Target, an RIIa domain-containing protein from Trypanosomatidae: MADHATAALMAEPTLKEAAAAVFNEEECTALKANLRAEQIAQAKYLRAHPEIHKAVQEGLARVLQSQPEDPVTFLTQYFLSEEFLHQRQP
Starting binder, a 64-residue minibinder: MSVEEIAEKLAREFEKIMSEERKERFEKYKKGEMSKEEYKKEIKKEYKMSIAMKFFIAEILKNN

Modelled complex:
């Protein structure tokens, strides 16, 4: 039991460990700059698209109102429902 | 179920999926089924998804 769990942990590196194994120092510096730019771009996109915030909050409200046993499945079905799709505005 | 509990469950599920994909990705790379360049691209993709997930969690936790 312990040997199998230990082996599984040794075989499952973190994202940071995986990156460190294959990117050299220059590549790591470039990666950090690229990821900072990506963070800024994603934040800008979210600010430009307030409908995303509204959709997430409505879905959350529906989960809290319904109290489903499986909230992930519930949200999936909600976002595919005609009710949600009819409410969408460009 | 609270907003914080929903956020925690989603974050745990996300990390579970990422960990499984990371393991499969490493095995393909180790066997030579994925080039080093492809492997690096997949690592970058995971970082970008992790950033998006942090924004998604923050959105769930926002107080309206």
């Amino acid at each position: 039991m312990a040997d199998h769990a230990t082996a599984a942990l040794m075989a499952e590196p973190t994202l940071k460990e995986a990156a460190a194994a294959v990117f050299n120092e220059e590549e790591c510096t470039a990666l950090k700059a690229n990821l900072r730019a990506e963070q800024i771009a994603q934040a800008k996109y979210l600010r430009a698209h307030p409908e995303i915030h509204k959709a997430v909050q409505e879905g959350l409200a529906r989960v809290l109102q319904s109290q489903p046993e499986d909230p992930v499945t519930f949200l999936t079905q909600y976002f595919l429902s005609e009710e949600f799709l009819h409410q969408r505005q460009p | 179920m609270s907003v914080e509990e929903i956020a925690e469950k989603l974050a745990r599920e996300f990390e579970k999926i990422m960990s499984e994909e990371r393991k499969e990705r490493f095995e393909k790379y180790k066997k030579g089924e994925m080039s080093k360049e492809e492997y690096k691209k997949e690592i970058k993709k995971e970082y970008k998804m992790s950033i998006a997930m942090k924004f998604f969690i923050a959105e769930i936790l926002k107080n309206n």

RIIa domains are best known as the dimerization and docking module of protein kinase A regulatory subunits. The site on this target was mostly helical and largely nonpolar. One stretch ran through the target's Ala18, Ala19, Val22 and Phe23, another through its Leu35, Ala43 and Leu46, and a third through its Val56, Leu60, Leu64, Val72 and Leu75. Polar and charged residues bordered them, notably Glu12, Glu27, Glu38, Gln42 and His53. The binder was two helices joined by a short loop, and the second helix supplied most of the starting contacts. Nothing here was tested at the bench: the structures, and every effect on binding, are a model's predictions.

The first mutant combined Lys23 to Asn with Tyr47 to Trp. Lys23, on the binder's first helix, formed a salt bridge with the target's Glu12; Tyr47, on the second, lay against Leu15, Ala19, Leu31 and Leu35. The pair was expected to reduce affinity, and the starting design remained the current lead. Asn23 only grazed Glu12 and Pro13, while Trp47 kept its neighbours and added Lys16. The lost salt bridge may have contributed, but the pair cannot be separated.

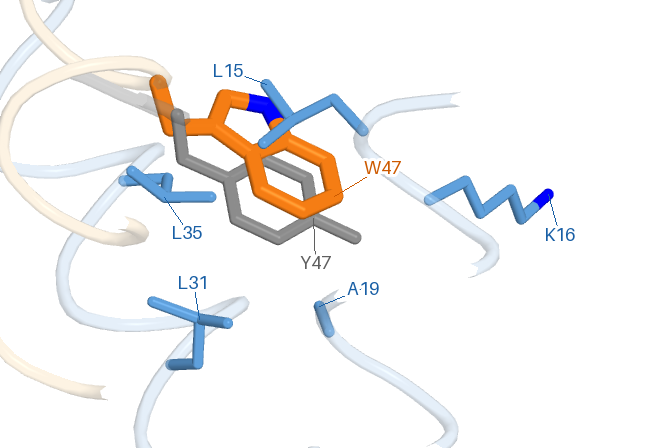
Close-up of Tyr47 to Trp, with the old side chain in gray, the new one in orange, and the target's Leu15, Lys16, Ala19, Leu31 and Leu35 in blue. The close-ups each come from a single predicted structure, whose polar contacts are dashed; a bond that most other predictions lack is treated as absent in the text.

Next came Glu13 to Ser with Phe26 to Trp, both on the first helix. Neither original side chain had a lasting contact with the target. This mutant was predicted to bind better than the starting design and became the current lead. Ser13 now rested against the target's Val72, and the binder's Leu10 reached Leu75, although Trp26 still made no lasting contact. Removing a charge beside nonpolar Val72 may have helped, but the two mutations were never tried apart.

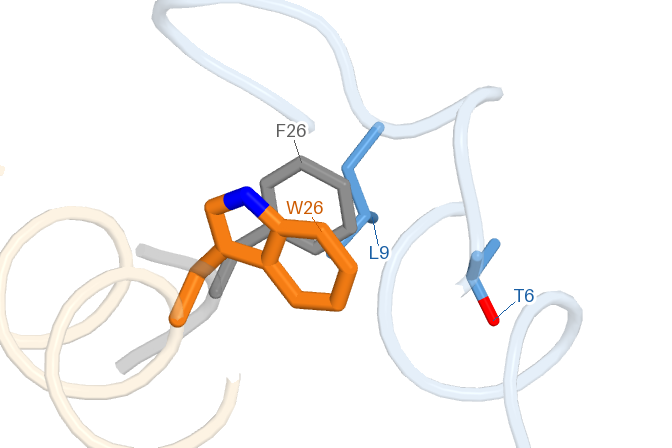
Close-up of Phe26 to Trp, with the target's Thr6 and Leu9.

Arg22 to Gln was then paired with Glu59 to Pro. Arg22's side chain hydrogen-bonded to the backbone of the target's Pro13 and lay along Thr14, Leu15 and Ala18. Glu59, late in the second helix, hydrogen-bonded to His53, touched Val56 and made a backbone hydrogen bond to Gln57. The model expected a large loss of affinity, so the lead stood. It could not place this mutant reliably, leaving no new contacts to read. Proline commonly disrupts helices, which is a plausible cause, though Gln22 may have shared in it.

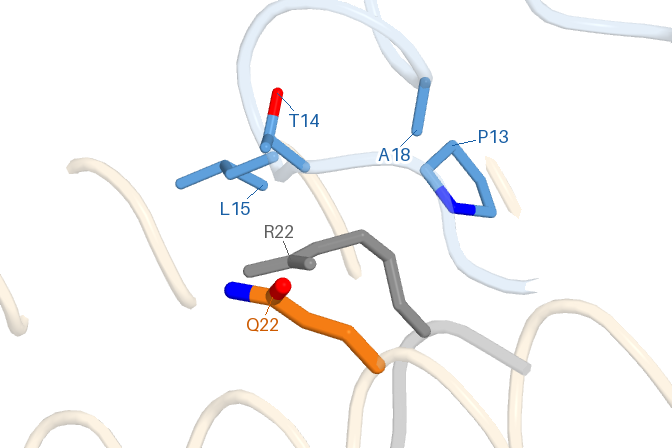
Close-up of Arg22 to Gln, with the target's Pro13, Thr14, Leu15 and Ala18.

The following mutant carried Met1 to Lys and Phe56 to His. Met1, at the binder's flexible start, covered the target's Pro71 and made a backbone hydrogen bond to Gln67; Phe56, on the second helix, sat on Val56. Predicted binding fell sharply, and the lead was kept. Lys1 retained only a faint contact with Leu64, and His56 only faint ones with Ile52 and Val56. Both changes put more polar side chains against nonpolar surface, a likely but shared explanation.

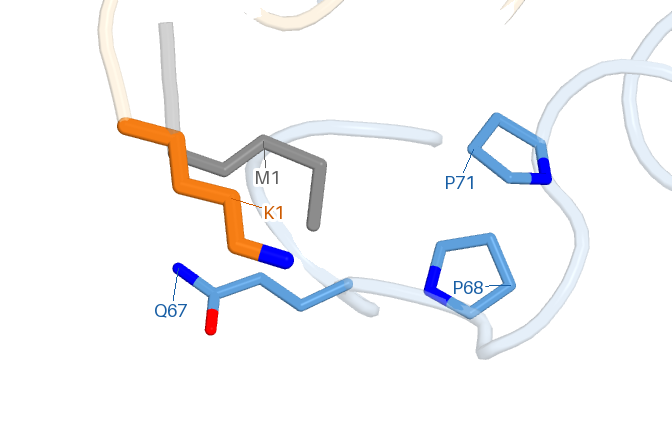
Close-up of Met1 to Lys, with the target's Gln67, Pro68 and Pro71.

Leu10 to Glu and Lys44 to Leu were tested together. Leu10, on the first helix, nestled against the target's Val72 and Leu75, while Lys44, on the second, lay over Phe23. The modelled interaction grew weaker, and the lead did not change. Glu10 lost its hold on the target, and contacts from the binder's Lys9 and Ser13 went too; Leu44 merely brushed Leu31 and Leu35. A negative charge is a poor match for Val72 and Leu75, which probably mattered, though Leu44 was not tested alone.

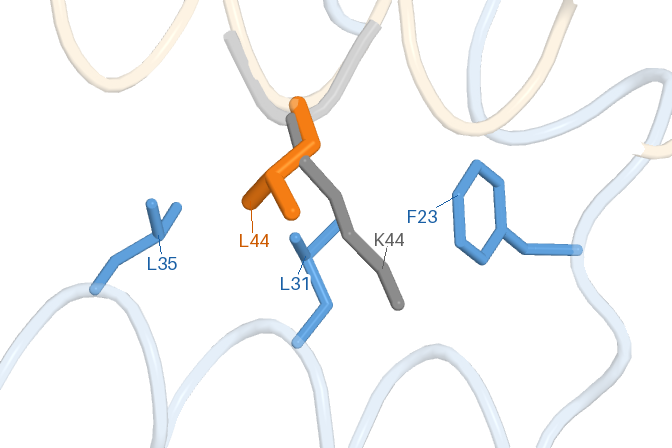
Close-up of Lys44 to Leu, with the target's Phe23, Leu31 and Leu35.

Met1 was changed again, this time to Trp, alongside Ala52 to Ser. In the lead, Met1 covered Pro71 and its backbone bonded to Gln67; Ala52, on the second helix, made a backbone hydrogen bond to Gln42. The mutant was much less likely to bind, by the model, and was set aside. Yet Trp1 kept the earlier contacts and added a side-chain hydrogen bond to the backbone of Pro68, and Ser52 still bonded to Gln42. The binder's Val3 did lose Leu64, but that hardly accounts for so large a drop.

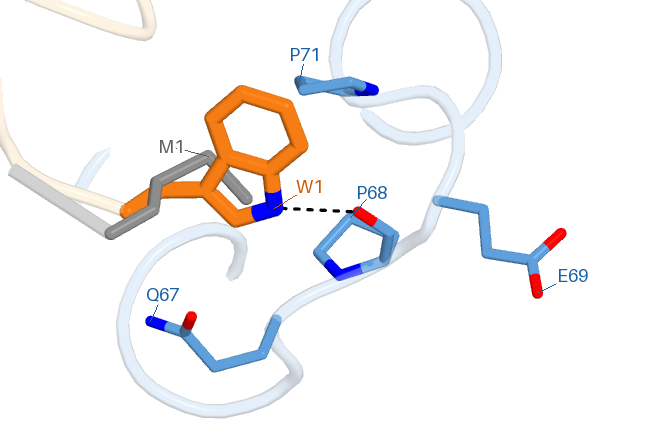
Close-up of Met1 to Trp, with the target's Gln67, Pro68, Glu69 and Pro71.

Ile60 to Leu was a single mutation near the end of the second helix, where Ile60 touched the target's Leu60. Predicted affinity was essentially unchanged, and the lead was retained. Leu60 of the binder kept that contact, added Val56 and gained a backbone hydrogen bond to Gln57, while Val3 let go of Leu64. Two nonpolar side chains of equal size may simply be interchangeable here.

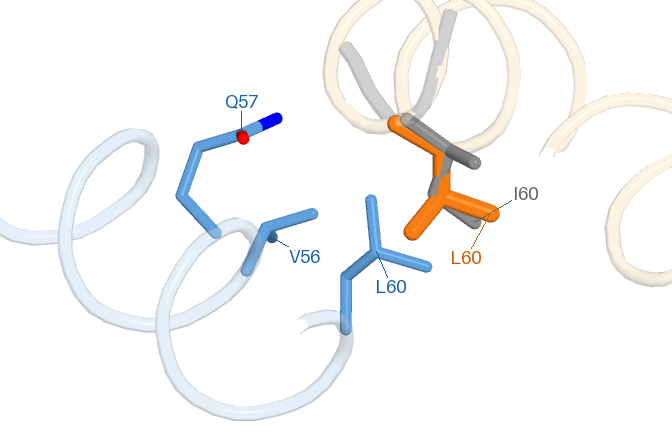
Close-up of Ile60 to Leu, with the target's Val56, Gln57 and Leu60.

Another pair joined Leu10 to Tyr with Tyr47 to Phe. Leu10 rested on the target's Val72 and Leu75; Tyr47 lay against Leu15, Leu31 and Leu35. The model saw no real difference in binding, so the lead stayed in place. Tyr10 kept both neighbours and hydrogen-bonded to the backbone of Val72, and Phe47 held its pocket while also touching Lys16 and Ala19. Both replacements kept a large, mostly nonpolar surface, which probably explains the tolerance.

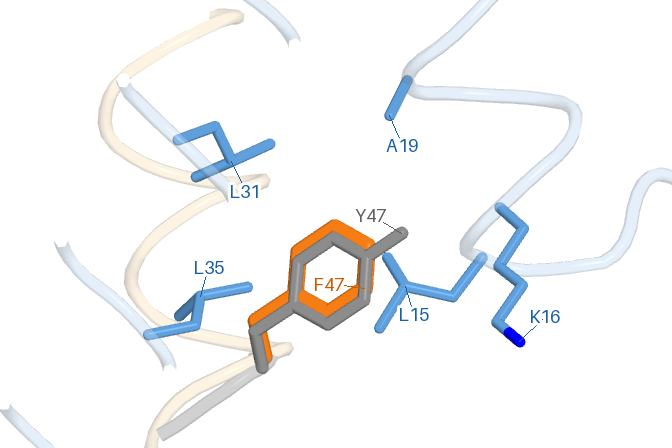
Close-up of Tyr47 to Phe, with the target's Leu15, Lys16, Ala19, Leu31 and Leu35.

Lys36 to Ser and Phe55 to Arg both altered the second helix. Lys36 lay along the target's Val22, and Phe55 filled a patch formed by Gln39, Gln42, Ala43 and Leu46. A large predicted loss followed, and the lead was unchanged. Ser36 no longer reached the target. Arg55 hydrogen-bonded to the backbone of Gln39 and still touched Ala43 and Leu46, but contacts from the binder's Val3, Ile51 and Glu59 thinned. Giving up an aromatic side chain for a charged one is a likely contributor, though Ser36 may also have cost binding.

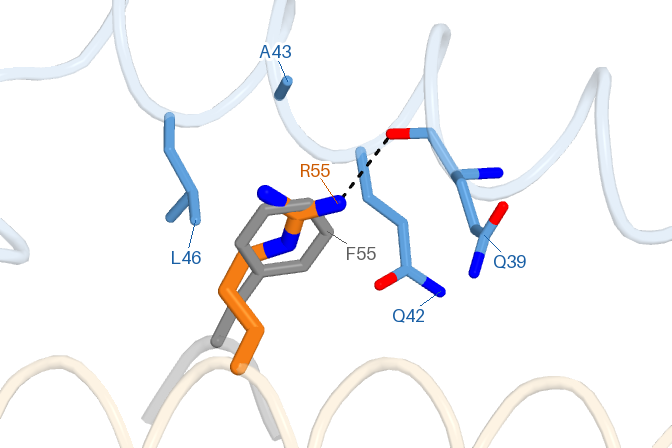
Close-up of Phe55 to Arg, with the target's Gln39, Gln42, Ala43 and Leu46.

Phe55 was next changed to Gln, together with Trp26 to Phe, which restored the starting residue at position 26. Phe55 held the same four-residue patch; Trp26 had no lasting contact. The mutant was expected to bind less well, and the lead was kept. Gln55 held on to only Gln42 and Leu46, and Phe26 remained without a lasting partner. Less nonpolar surface at position 55 is a reasonable explanation, but the change at 26 may have contributed.

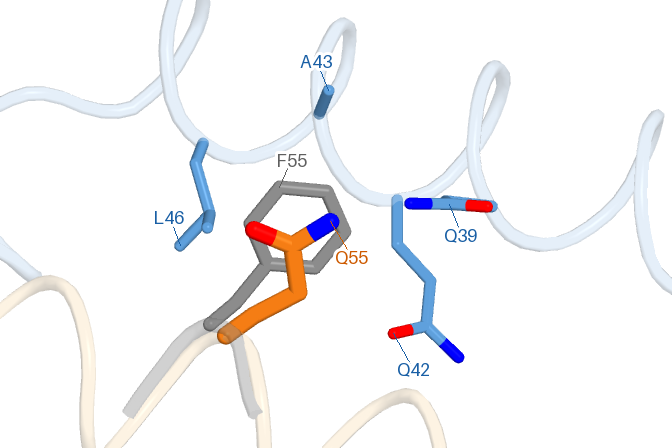
Close-up of Phe55 to Gln, with the target's Gln39, Gln42, Ala43 and Leu46.

Lys23 to Tyr was combined with Lys36 to Arg. In the lead's model, Lys23 was only lightly in contact with the target's Ala11, and Lys36 lay along Val22. Predicted binding held level, and the lead was not replaced. Tyr23 lightly touched Ala11 and Glu12. Arg36 kept Val22, hydrogen-bonded to its backbone and formed a salt bridge with Glu27, although the binder's own Glu37 now sat close to that same acid. The added contacts brought no predicted gain, perhaps because those two like charges offset them.

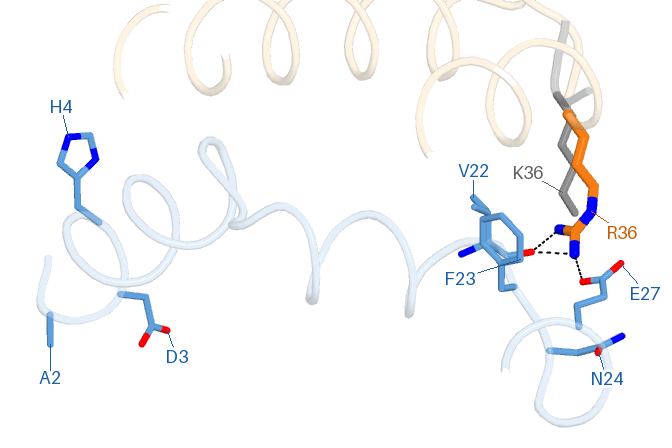
Close-up of Lys36 to Arg, with the target's Ala2, Asp3, His4, Val22, Phe23, Asn24 and Glu27.

Lys44 to Leu returned, now with Glu59 to Lys. Lys44 lay over the target's Phe23, while Glu59 bonded to His53 and Gln57 and touched Val56. The pair brought a predicted loss, and the lead remained. Leu44 again only skimmed Leu31 and Leu35, and Lys59 had no lasting contact at all. Reversing the charge at position 59 removed the partner of His53, a probable cause, though Leu44 cannot be cleared.

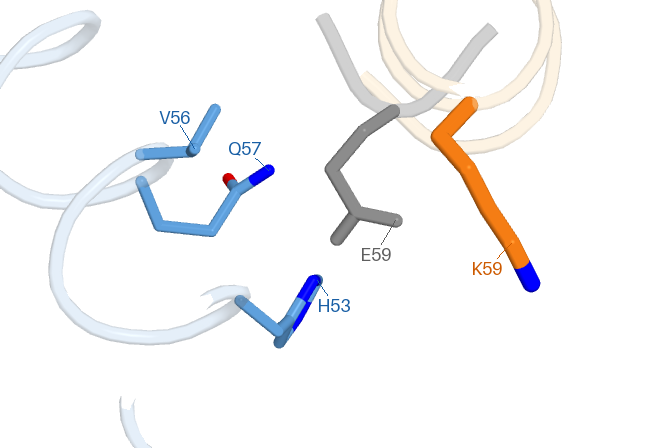
Close-up of Glu59 to Lys, with the target's His53, Val56 and Gln57.

Gly32 to Asp changed the loop between the helices, where Gly32 had no lasting contact with the target. Modelled affinity stayed about the same, and so did the lead. Asp32 made no lasting contact either, consistent with a position outside the interface.

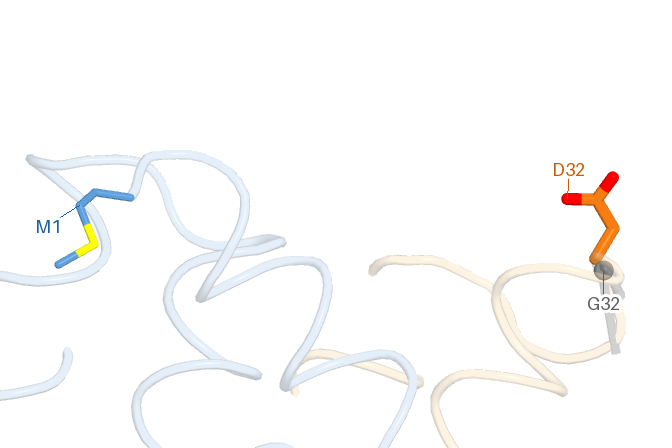
Close-up of Gly32 to Asp, with the target's Met1.

Two lysines on the second helix were then changed to acids: Lys36 to Glu and Lys40 to Glu. Lys36 lay along the target's Val22; Lys40 touched Val22 and Phe23 and formed a salt bridge with Glu27. The predicted loss was large, and the lead went forward unaltered. The model had no dependable placement for this mutant, so its contacts cannot be described. Two new negative charges near Glu27 would be expected to repel it.

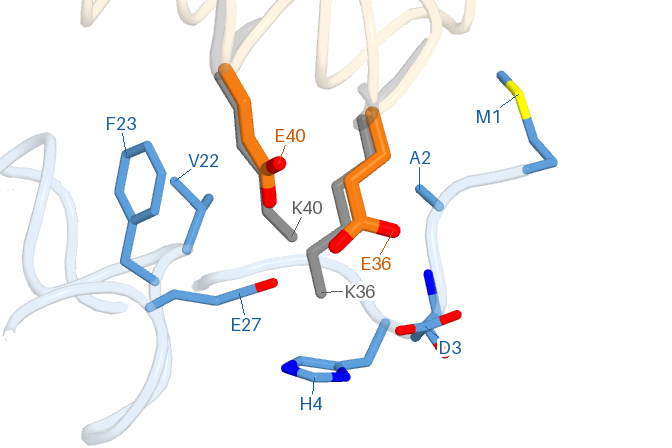
Close-up of Lys36 to Glu and Lys40 to Glu, laid onto the earlier design's pose, with the target's Met1, Ala2, Asp3, His4, Val22, Phe23 and Glu27.

Tyr39 to Ala was made alone, on the second helix, where Tyr39 lay against the target's Val22. The mutation was expected to enhance affinity, and the mutant became the current lead. Ala39 still touched Val22. Around it, Lys23 formed a salt bridge with Glu12, Trp26 met Ala18, and Lys40 lay closer along Glu27. The smaller side chain may have let its neighbours settle better.

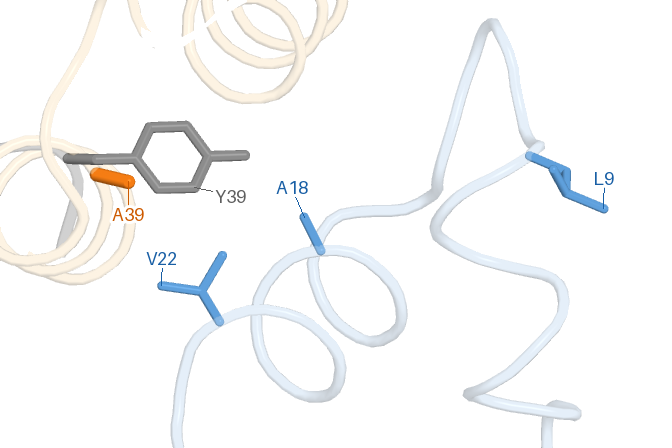
Close-up of Tyr39 to Ala, with the target's Leu9, Ala18 and Val22.

Ile60 to Leu was repeated on this new lead, where Ile60 again touched the target's Leu60. The model once more found little to choose between them, and the lead stayed. The new leucine touched Val56 and Leu60. Elsewhere, the binder's Ile6 exchanged Leu60 for Pro71, Lys30 hydrogen-bonded to the backbone of Met10, and Lys62 reached His53. The similar size and polarity of the two side chains again fits the result.

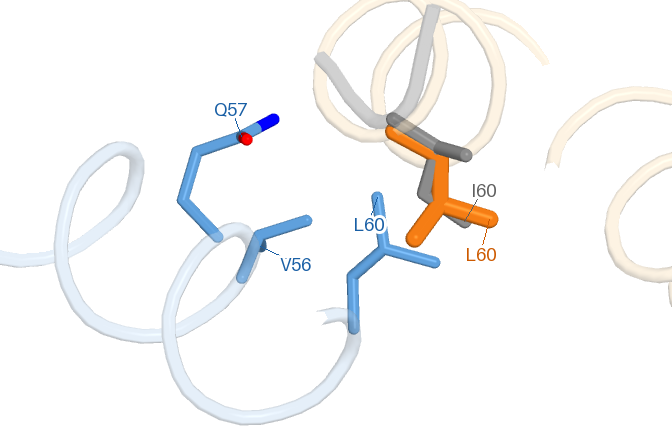
Close-up of Ile60 to Leu on the later lead, with the target's Val56, Gln57 and Leu60.

The same Ile60 to Leu mutation was then joined by Asn63 to Asp, in the binder's tail, where Asn63 had no lasting contact. Predicted binding barely moved, and the lead was kept. Asp63 hydrogen-bonded to the target's His53, Asn64 bonded to Gln57, and the new leucine touched Val56 and Leu60. Why these extra polar contacts brought no predicted gain is not clear from the model.

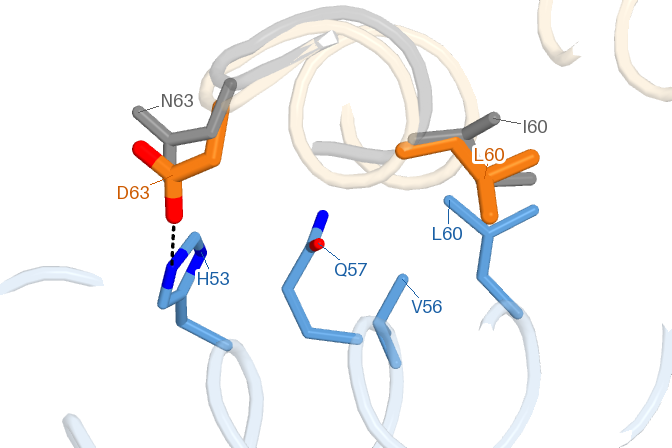
Close-up of Ile60 to Leu and Asn63 to Asp, with the target's His53, Val56, Gln57 and Leu60.

Lys30 to Gln fell at the end of the first helix, where Lys30 lightly touched the target's Met10. It left the modelled affinity about level, and the lead was not displaced. Gln30 made similarly light contact with Ala8 and Met10, so little had changed at the interface.

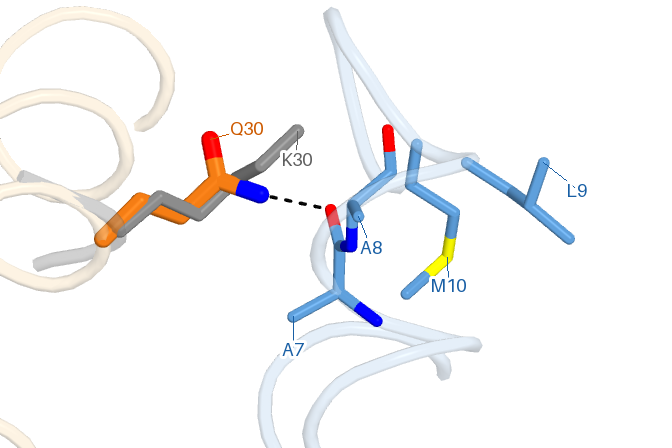
Close-up of Lys30 to Gln, with the target's Ala7, Ala8, Leu9 and Met10.

The overall best was therefore the mutant carrying Glu13 to Ser, Phe26 to Trp and Tyr39 to Ala, with a large predicted gain over the starting design. In its final model, Trp26 lay among the target's Ala7, Pro13, Ala18 and Ala21 and hydrogen-bonded to the backbone of Met10.

Final design: MSVEEIAEKLARSFEKIMSEERKERWEKYKKGEMSKEEAKKEIKKEYKMSIAMKFFIAEILKNN

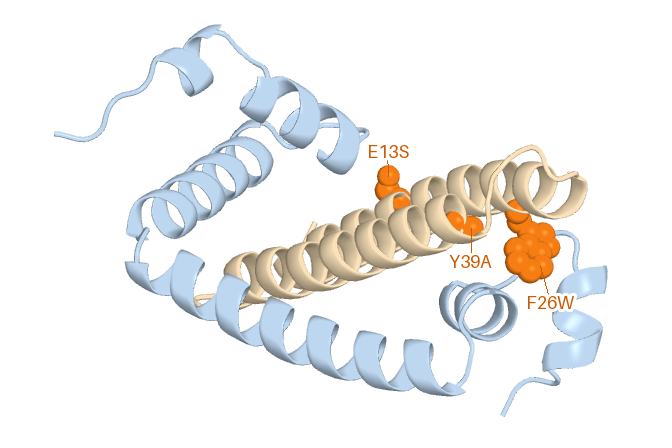
The whole final complex, with the target in pale blue, the binder in pale orange, and the side chains that differ from the start shown as orange spheres.

What this target wants from a binder, as far as the predictions go, is a nonpolar face with well-placed charges at its edges. Position 55 favored Phe against Gln39, Gln42, Ala43 and Leu46, since Arg and Gln both appeared in weaker mutants. Position 47 accepted Tyr or Phe; Trp was tried only in a losing pair. Position 10 suited Leu or Tyr beside Val72 and Leu75, and Glu looked unsuitable. At position 60, Ile and Leu were equivalent. Position 39 favored small Ala over Tyr, the one gain traced to a single mutation. Ser13 and Trp26 were favored together, with their separate shares unknown.

Near Glu27, positive side chains were favored at positions 36 and 40: Arg served as well as Lys at 36, while acids at both sites went with a large predicted loss. Glu59 suited His53, and neither Pro nor Lys replaced it successfully, though each came with another mutation. Met1, Phe56 and Lys44 are also best kept, with the same reservation. Positions 30 and 32 tolerated the changes tried. The predictions advise against charge on the nonpolar patches, acids facing Glu27 and proline within the second helix, and they show that an added contact does not guarantee a predicted gain.